Researcher: The target is a DUF6795 domain-containing protein from Microbulbifer: MSNLNPLKACTFSEMQISLFFDGKPATGAKITRTIEWRKEHIDEFTADGNGQVTLPAEFENYYLKFFPMEFVSAQFLTVQYEGKEYEIWNYAKRNTELNSEMDGEPLKLSCELTSESITTRAFGSILGTRCTLPQES

The starting design is a 70-residue minibinder: DIEEFERKLAEYFRYMALFEEVQKEADEYYKRERGDEGSRGRLRVLRDLSNKLARNMARLQREMAEILDQ

The two are predicted to dock like this:
Amino acid sequence: MSNLNPLKACTFSEMQISLFFDGKPATGAKITRTIEWRKEHIDEFTADGNGQVTLPAEFENYYLKFFPMEFVSAQFLTVQYEGKEYEIWNYAKRNTELNSEMDGEPLKLSCELTSESITTRAFGSILGTRCTLPQES
Amino acid sequence: DIEEFERKLAEYFRYMALFEEVQKEADEYYKRERGDEGSRGRLRVLRDLSNKLARNMARLQREMAEILDQ
Repeated sequence: MSNLNPLKACTFSEMQISLFFDGKPATGAKITRTIEWRKEHIDEFTADGNGQVTLPAEFENYYLKFFPMEFVSAQFLTVQYEGKEYEIWNYAKRNTELNSEMDGEPLKLSCELTSESITTRAFGSILGTRCTLPQES
Repeated sequence: DIEEFERKLAEYFRYMALFEEVQKEADEYYKRERGDEGSRGRLRVLRDLSNKLARNMARLQREMAEILDQ
């Protein structure tokens, strides 16, 4: 039997995000998520009264065995808060596994909108973020 | 249809090669002293380019899959 442990790629791992503006919860902030791998997936989320929001994982069918092509999922998160827009996440996920963005660690992120965005190479692809990164294990 | 597929595949590999070069250049700037304004500016440009290249690769994969489904 063709083993179909499904050829599904995780295009975006679940993120539990706490949003802050100048140290206070960014209540009601809207996050626009854009994910692109074969399909463009755009959705919106709203932070609750504590500035918290969960962005669910997304999966797509993976046809690599039919093409000599690599998996690269483009991920982009922007936050709209009090009339301004802040980029908090810009990453190209190169591994189909859940949580590979942070080397297997769950993505629990705290993001201060007033802080400067940083760019790092610590996680296998170029990551731009305003979020505090988890400790390396 | 075959010719169109082959043109898209060639374009995909060109984008993939550029994407890999962007990763290598980012590694070089990231190894420099972090906090340096020039390096941070360059890394931001490379980050944005990396994402755009990934999006183009995704588009081409979709278009090629559509051709194969004809």

How does it sit?

Modeller: Two helices lie across the target's strands and loops. The first runs from target Met69 past Arg94 to Arg121, while the second reaches target Trp37, Asn90 and Ile126. All structures, and all verdicts on whether binding rises, falls or holds, are computed rather than measured.

Researcher: The first step makes two binder substitutions, p.Gln23Leu and p.Arg47Gly. Gln23 hydrogen-bonds to target Arg121 and touches Ile126. Arg47 forms a salt bridge with target Glu87 and lies against Asn90, Ile126 and Gly128. What happens?

Modeller: The modelled interaction gets stronger, making this the baseline. Leu23 nestles among target Arg94, Arg121, Ser125 and Ile126, with a backbone hydrogen bond to Arg121, while Gly47 makes little contact. Better nonpolar packing may help, but neither substitution is isolated.

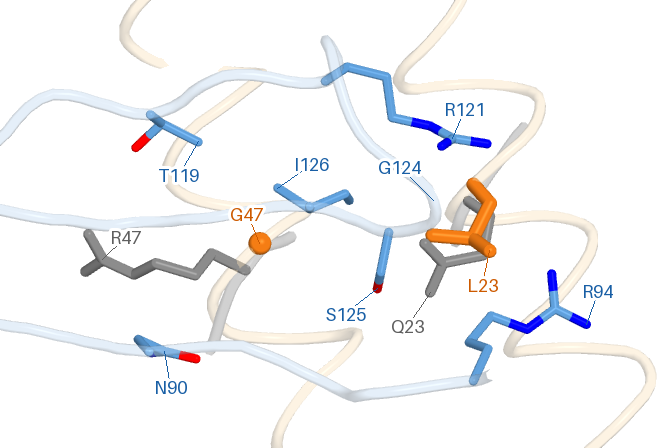
Close-up of p.Gln23Leu and p.Arg47Gly near target Asn90, Arg121 and Ile126, with old side chains gray, new ones orange and target residues blue. These views use one predicted model apiece and draw its polar contacts as dashes; the discussion ignores those that don't recur across predictions.

Researcher: What about p.Phe13Trp, p.Glu20Asp, p.Val22Leu and p.Ser50Arg? Phe13 rests on target Pro68, Glu20 pairs with target Arg94 near the like-charged Glu70, and Val22 and Ser50 graze target Ile126.

Modeller: This is a far poorer predicted binder. It has no reliable placement on the target, so there are no contacts to explain why.

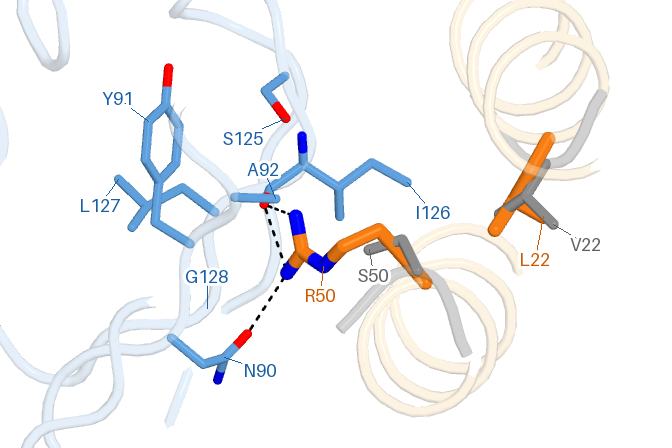
p.Ser50Arg and p.Val22Leu near target Ala92, Ser125 and Ile126.

Researcher: And p.Ser50Met alone, replacing that serine at the edge of target Ile126?

Modeller: It is predicted to impair binding severely. Met50 reaches target Ala92, Ser125 and Ile126, but binder Leu23 loses its hold on target Arg121, and binder Tyr30 its hydrogen bond to target Thr120. Perhaps methionine unsettles the neighbouring contacts while offering no polar bonds in return.

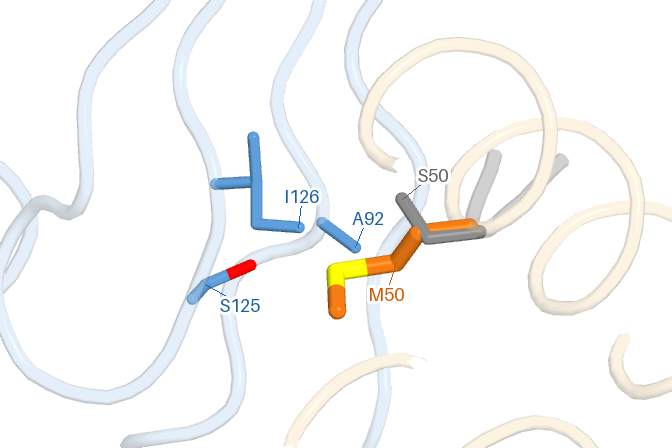
p.Ser50Met beside target Ala92, Ser125 and Ile126.

Researcher: Next is p.Phe19Pro. The phenylalanine lies against target Val72, Ala92 and Arg94.

Modeller: The modelled interaction gets much weaker, and no dependable arrangement emerges. Proline removes the aromatic surface and probably disrupts the first helix too, since it lacks a backbone amide hydrogen.

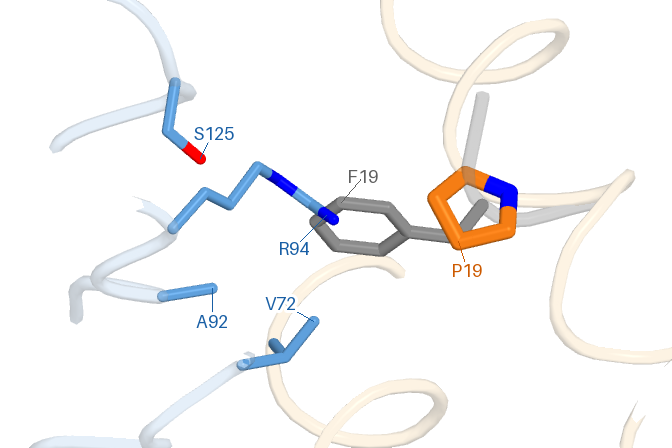
p.Phe19Pro beside target Val72, Ala92 and Arg94.

Researcher: Take p.Tyr12Phe, p.Leu23Lys, p.Lys52Arg and p.Gln61Arg. Tyr12 touches target Met69 and hydrogen-bonds to the Glu70 backbone. Leu23 sits between the target's arginines, Lys52 has no lasting contact, and Gln61 meets target Trp37, Arg38 and Met69.

Modeller: That is expected to be a much weaker binder. Phe12 keeps target Met69 but loses the hydrogen bond, Arg52 stays free, and Arg61 bonds to the backbone of target Trp37 and Glu70. Lys23 trades packing for a positive charge near target Arg94, a plausible but unproven culprit.

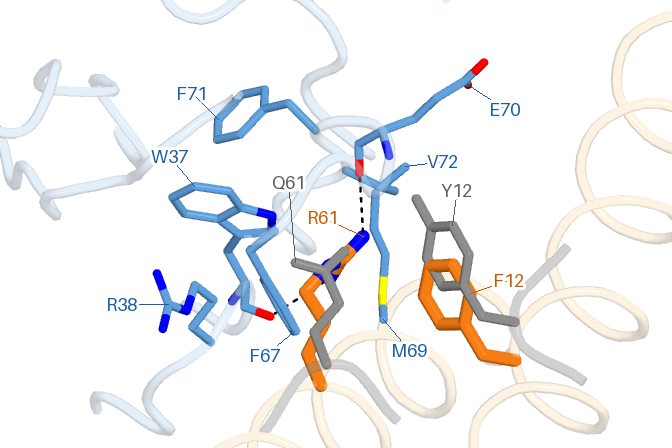
p.Gln61Arg and p.Tyr12Phe near target Trp37, Met69 and Glu70.

Researcher: How does p.Ser50Gln fare? The serine still only skims target Ile126.

Modeller: It is a better predicted binder and becomes the baseline. Gln50 lies against target Ala92 and Ile126 and hydrogen-bonds to Ser125 and the Ile126 backbone, although binder Leu23 loses its backbone bond to target Arg121. Glutamine has roughly methionine's reach, so its amide probably makes the difference by satisfying the loop's polar groups.

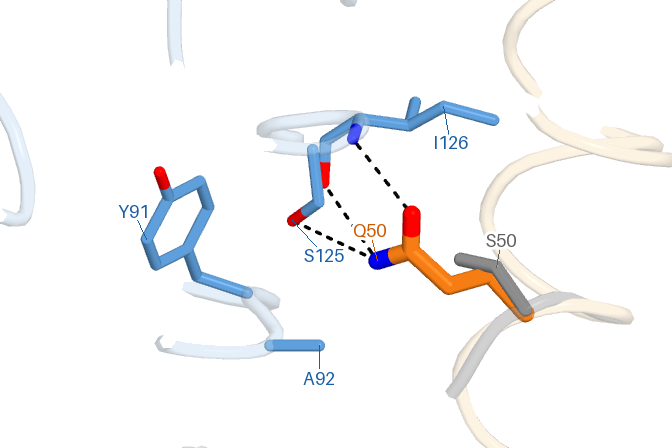
p.Ser50Gln beside target Ala92, Ser125 and Ile126.

Researcher: Now p.Arg44Ala with p.Gln61Leu. Arg44 brushes target Thr119, and Gln61 rests against target Trp37, Arg38 and Met69.

Modeller: Predicted binding is about the same, so the baseline stays. Ala44 remains marginal, and Leu61 keeps the glutamine's neighbours while adding target Phe66. Leucine seems compatible with this largely nonpolar patch, though the pair brings no clear gain.

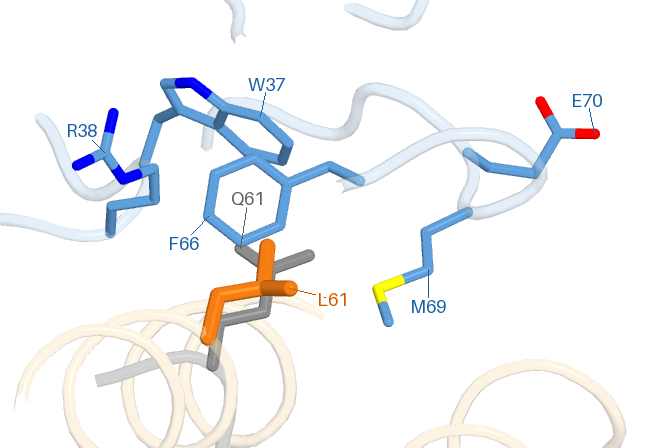
p.Gln61Leu among target Trp37, Arg38, Phe66 and Met69.

Researcher: What of p.Asp48Glu, where the aspartate has only faint contact with target Asn90?

Modeller: The modelled interaction is essentially unchanged, and the substitution is not kept. Glu48 finds no regular partner, which suggests this position contributes little.

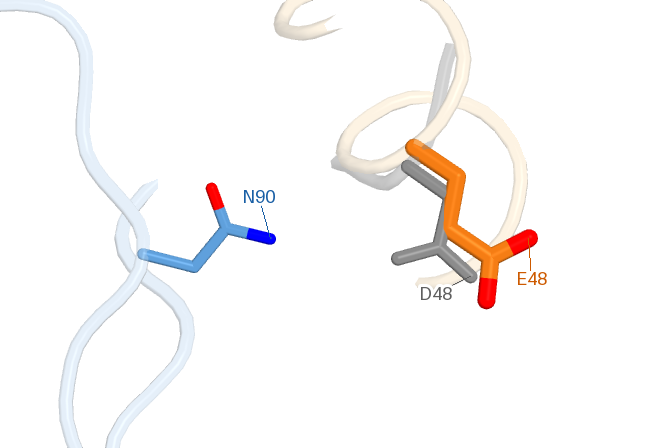
p.Asp48Glu near target Asn90.

Researcher: Consider p.Leu23Val. The leucine contacts target Arg94, Arg121, Ser125 and Ile126.

Modeller: Valine is predicted to impair binding. It only skirts the site, while binder Ala26 loses target Arg121 and binder Tyr30 loses target Thr120. Being nonpolar is apparently not enough here, and leucine's extra length seems to matter.

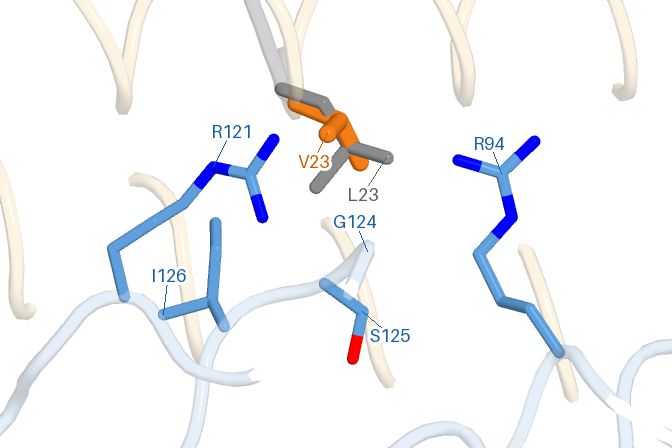
p.Leu23Val near target Arg94, Arg121 and Ser125.

Researcher: This step combines p.Met16Arg, p.Phe19Met, p.Glu20Leu and p.Gln50Thr. On the target, Met16 touches Glu70, Phe19 covers Val72, Ala92 and Arg94, Glu20 pairs with Arg94, and Gln50 bonds to Ser125 and Ile126.

Modeller: The result is a far poorer predicted binder. Arg16 gains a salt bridge to target Glu70, and binder Asn51 bonds to the target backbone. However, Met19 and Leu20 hardly engage, Thr50 lacks the glutamine's hydrogen bonds, and binder Tyr30 leaves target Thr120. Together those losses probably outweigh the gains.

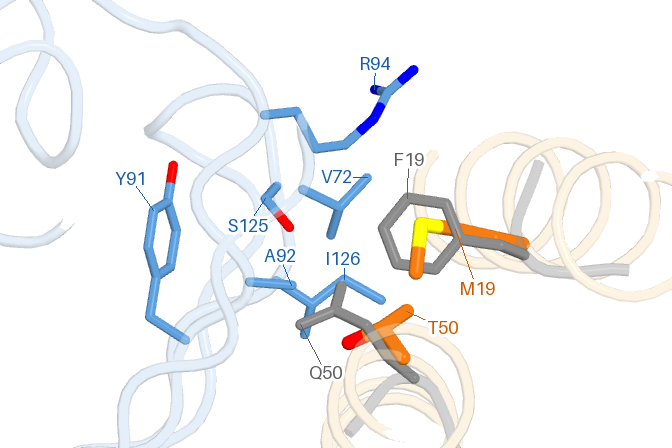
p.Gln50Thr and p.Phe19Met near target Val72, Ala92, Arg94 and Ile126.

Researcher: And p.Asp27Arg, p.Tyr30Trp, p.Leu46Phe and p.Arg62Glu? Asp27 forms a salt bridge with target Arg121. Tyr30 bonds to target Thr120 and lies along Arg121 and Ala122. Leu46 grazes target Ile126, and Arg62 touches target Arg38.

Modeller: The modelled interaction weakens sharply. Arg27 faces the like charge of target Arg121, Trp30 loses target Thr120, and Phe46 remains peripheral. Glu62 does pair with target Arg38. Repulsion and the missing tyrosine hydroxyl are likely costs, though their shares cannot be separated.

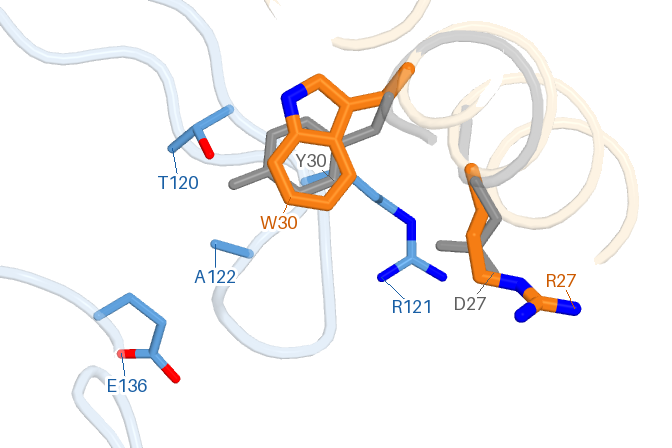
p.Tyr30Trp and p.Asp27Arg beside target Thr120, Arg121 and Ala122.

Researcher: What does p.Ala26Val do? The alanine sits against target Arg121 and Ile126.

Modeller: It is expected to be a far weaker binder. Val26 keeps both neighbours, and binder Tyr30 loses target Ala122. That hardly explains so large a drop, but a branched side chain may be too bulky here.

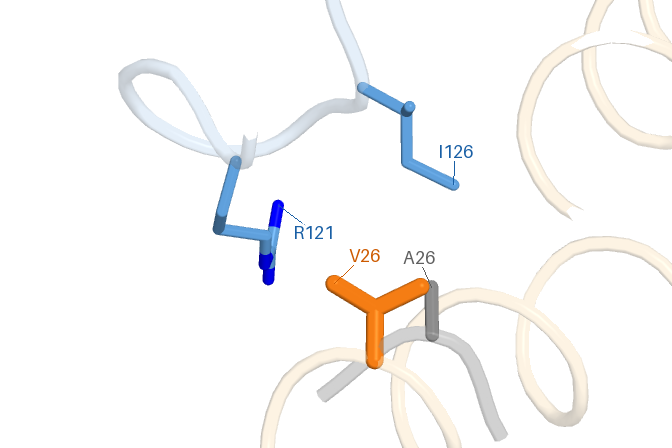
p.Ala26Val beside target Arg121 and Ile126.

Researcher: And p.Ala26Gly, at that same spot against target Arg121 and Ile126?

Modeller: Predicted binding holds about level, and the baseline keeps alanine. Gly26 has little contact with either, while binder Leu43 now reaches target Ile126. The position seems to tolerate less bulk more readily than more.

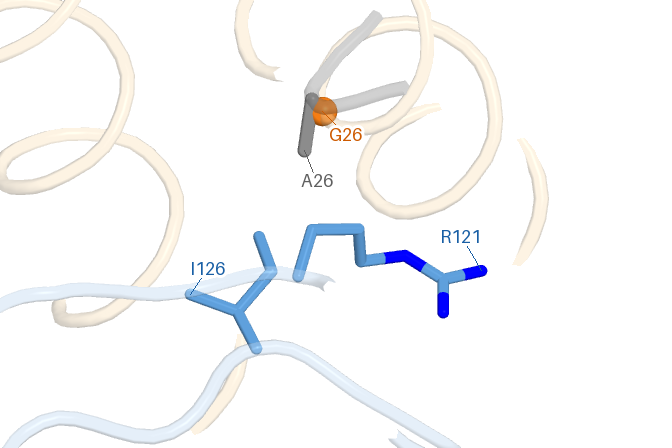
p.Ala26Gly beside target Arg121 and Ile126.

Researcher: Then p.Gly47Phe, where the glycine just brushes target Asn90 and Ile126?

Modeller: That is predicted to impair binding greatly, leaving no trustworthy placement. A rigid ring may not fit where the flexible starting arginine could, though no contacts confirm this.

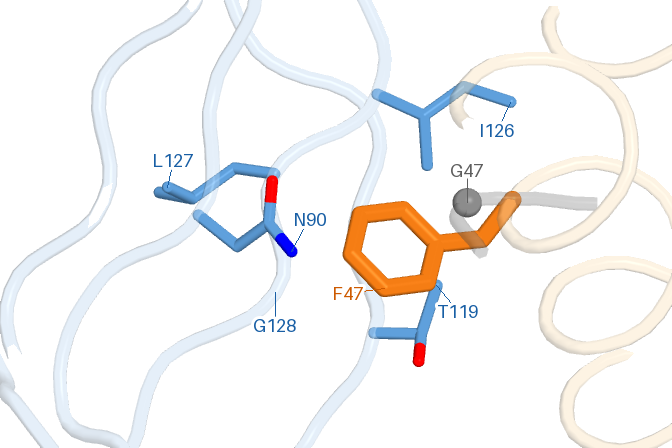
p.Gly47Phe near target Asn90, Ile126 and Gly128.

Researcher: What about p.Asp1Asn, p.Asp48Glu, p.Asn51Gly and p.Gln61Leu? Asp1 has no lasting contact. Asp48 skims target Asn90, Asn51 hydrogen-bonds to it, and Gln61 meets target Trp37, Arg38 and Met69.

Modeller: The modelled interaction gets stronger, and all four enter the baseline. Asn1 and Glu48 stay free, Leu61 keeps the same neighbours, and Gly51 lightly touches target Phe76 and Asn90. Binder Arg55 gains target Phe76, while binder Leu23 loses target Arg94. Glu48 and Leu61 appeared earlier in neutral steps, so room made by Gly51 is a plausible cause, but it is not isolated.

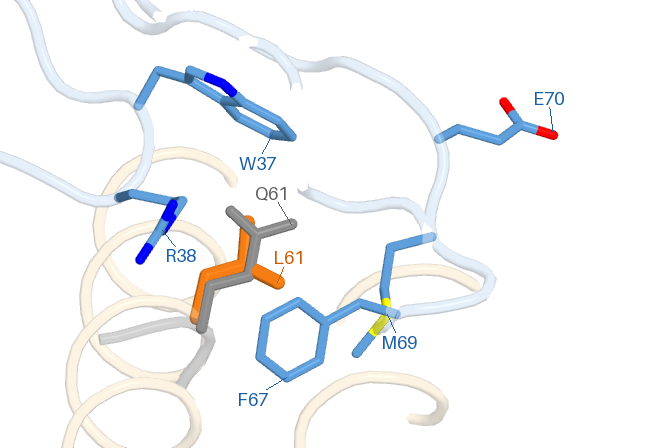
p.Gln61Leu beside target Trp37, Arg38 and Met69.

Researcher: How do p.Arg59Lys and p.Ala65Ile compare? Arg59 has no regular partner, and Ala65 grazes target Arg38.

Modeller: They leave predicted binding about where it was and are not kept. Lys59 stays free, Ile65 leans on target Arg38, and binder Arg62 gains target Lys39 and a salt bridge to Glu36. Extra contact at this edge apparently adds little.

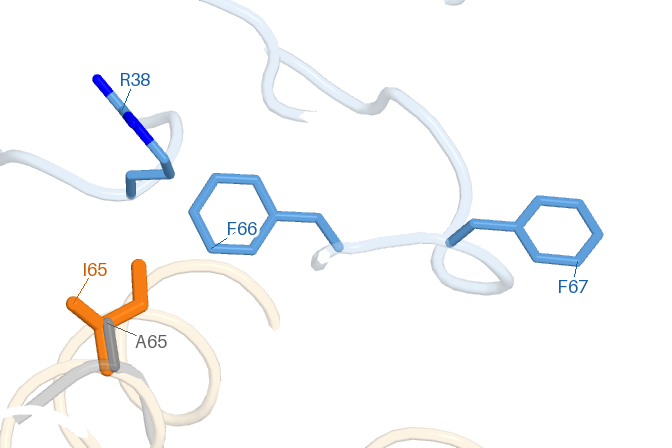
p.Ala65Ile near target Arg38, Phe66 and Phe67.

Researcher: Which design comes out best overall?

Modeller: The current baseline, carrying p.Asp1Asn, p.Gln23Leu, p.Arg47Gly, p.Asp48Glu, p.Ser50Gln, p.Asn51Gly and p.Gln61Leu. It is a far better predicted binder than the start, with a confidently modelled interface.

Its sequence is: NIEEFERKLAEYFRYMALFEEVLKEADEYYKRERGDEGSRGRLRVLGELQGKLARNMARLLREMAEILDQ

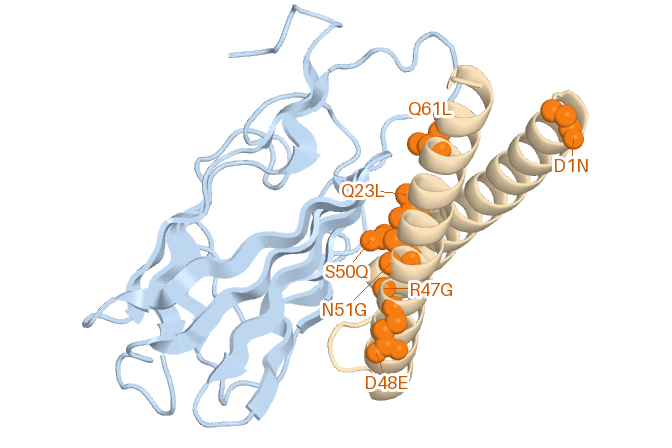
The final complex, with the target pale blue, the binder pale orange and side chains that differ from the start as orange spheres.

Researcher: So what does this target want from a binder?

Modeller: The predictions favor a close fit around the target's loop from Arg121 to Ile126. On the binder, that means leucine at 23, a small residue at 26, and glutamine at 50 to hydrogen-bond with the loop. The best design also keeps Phe19 over target Val72 and Ala92, Glu20 and Asp27 opposite target Arg94 and Arg121, and Tyr30 bonded to target Thr120, though the last three are only changed in combinations. Glycines at 47 and 51 and leucine at 61 likewise arrive with other substitutions, so their individual value is uncertain.

The predictions argue against proline at 19, valine at 23 or 26, phenylalanine at 47, methionine at 50 and, more tentatively, positive charges facing the target's Arg94 and Arg121.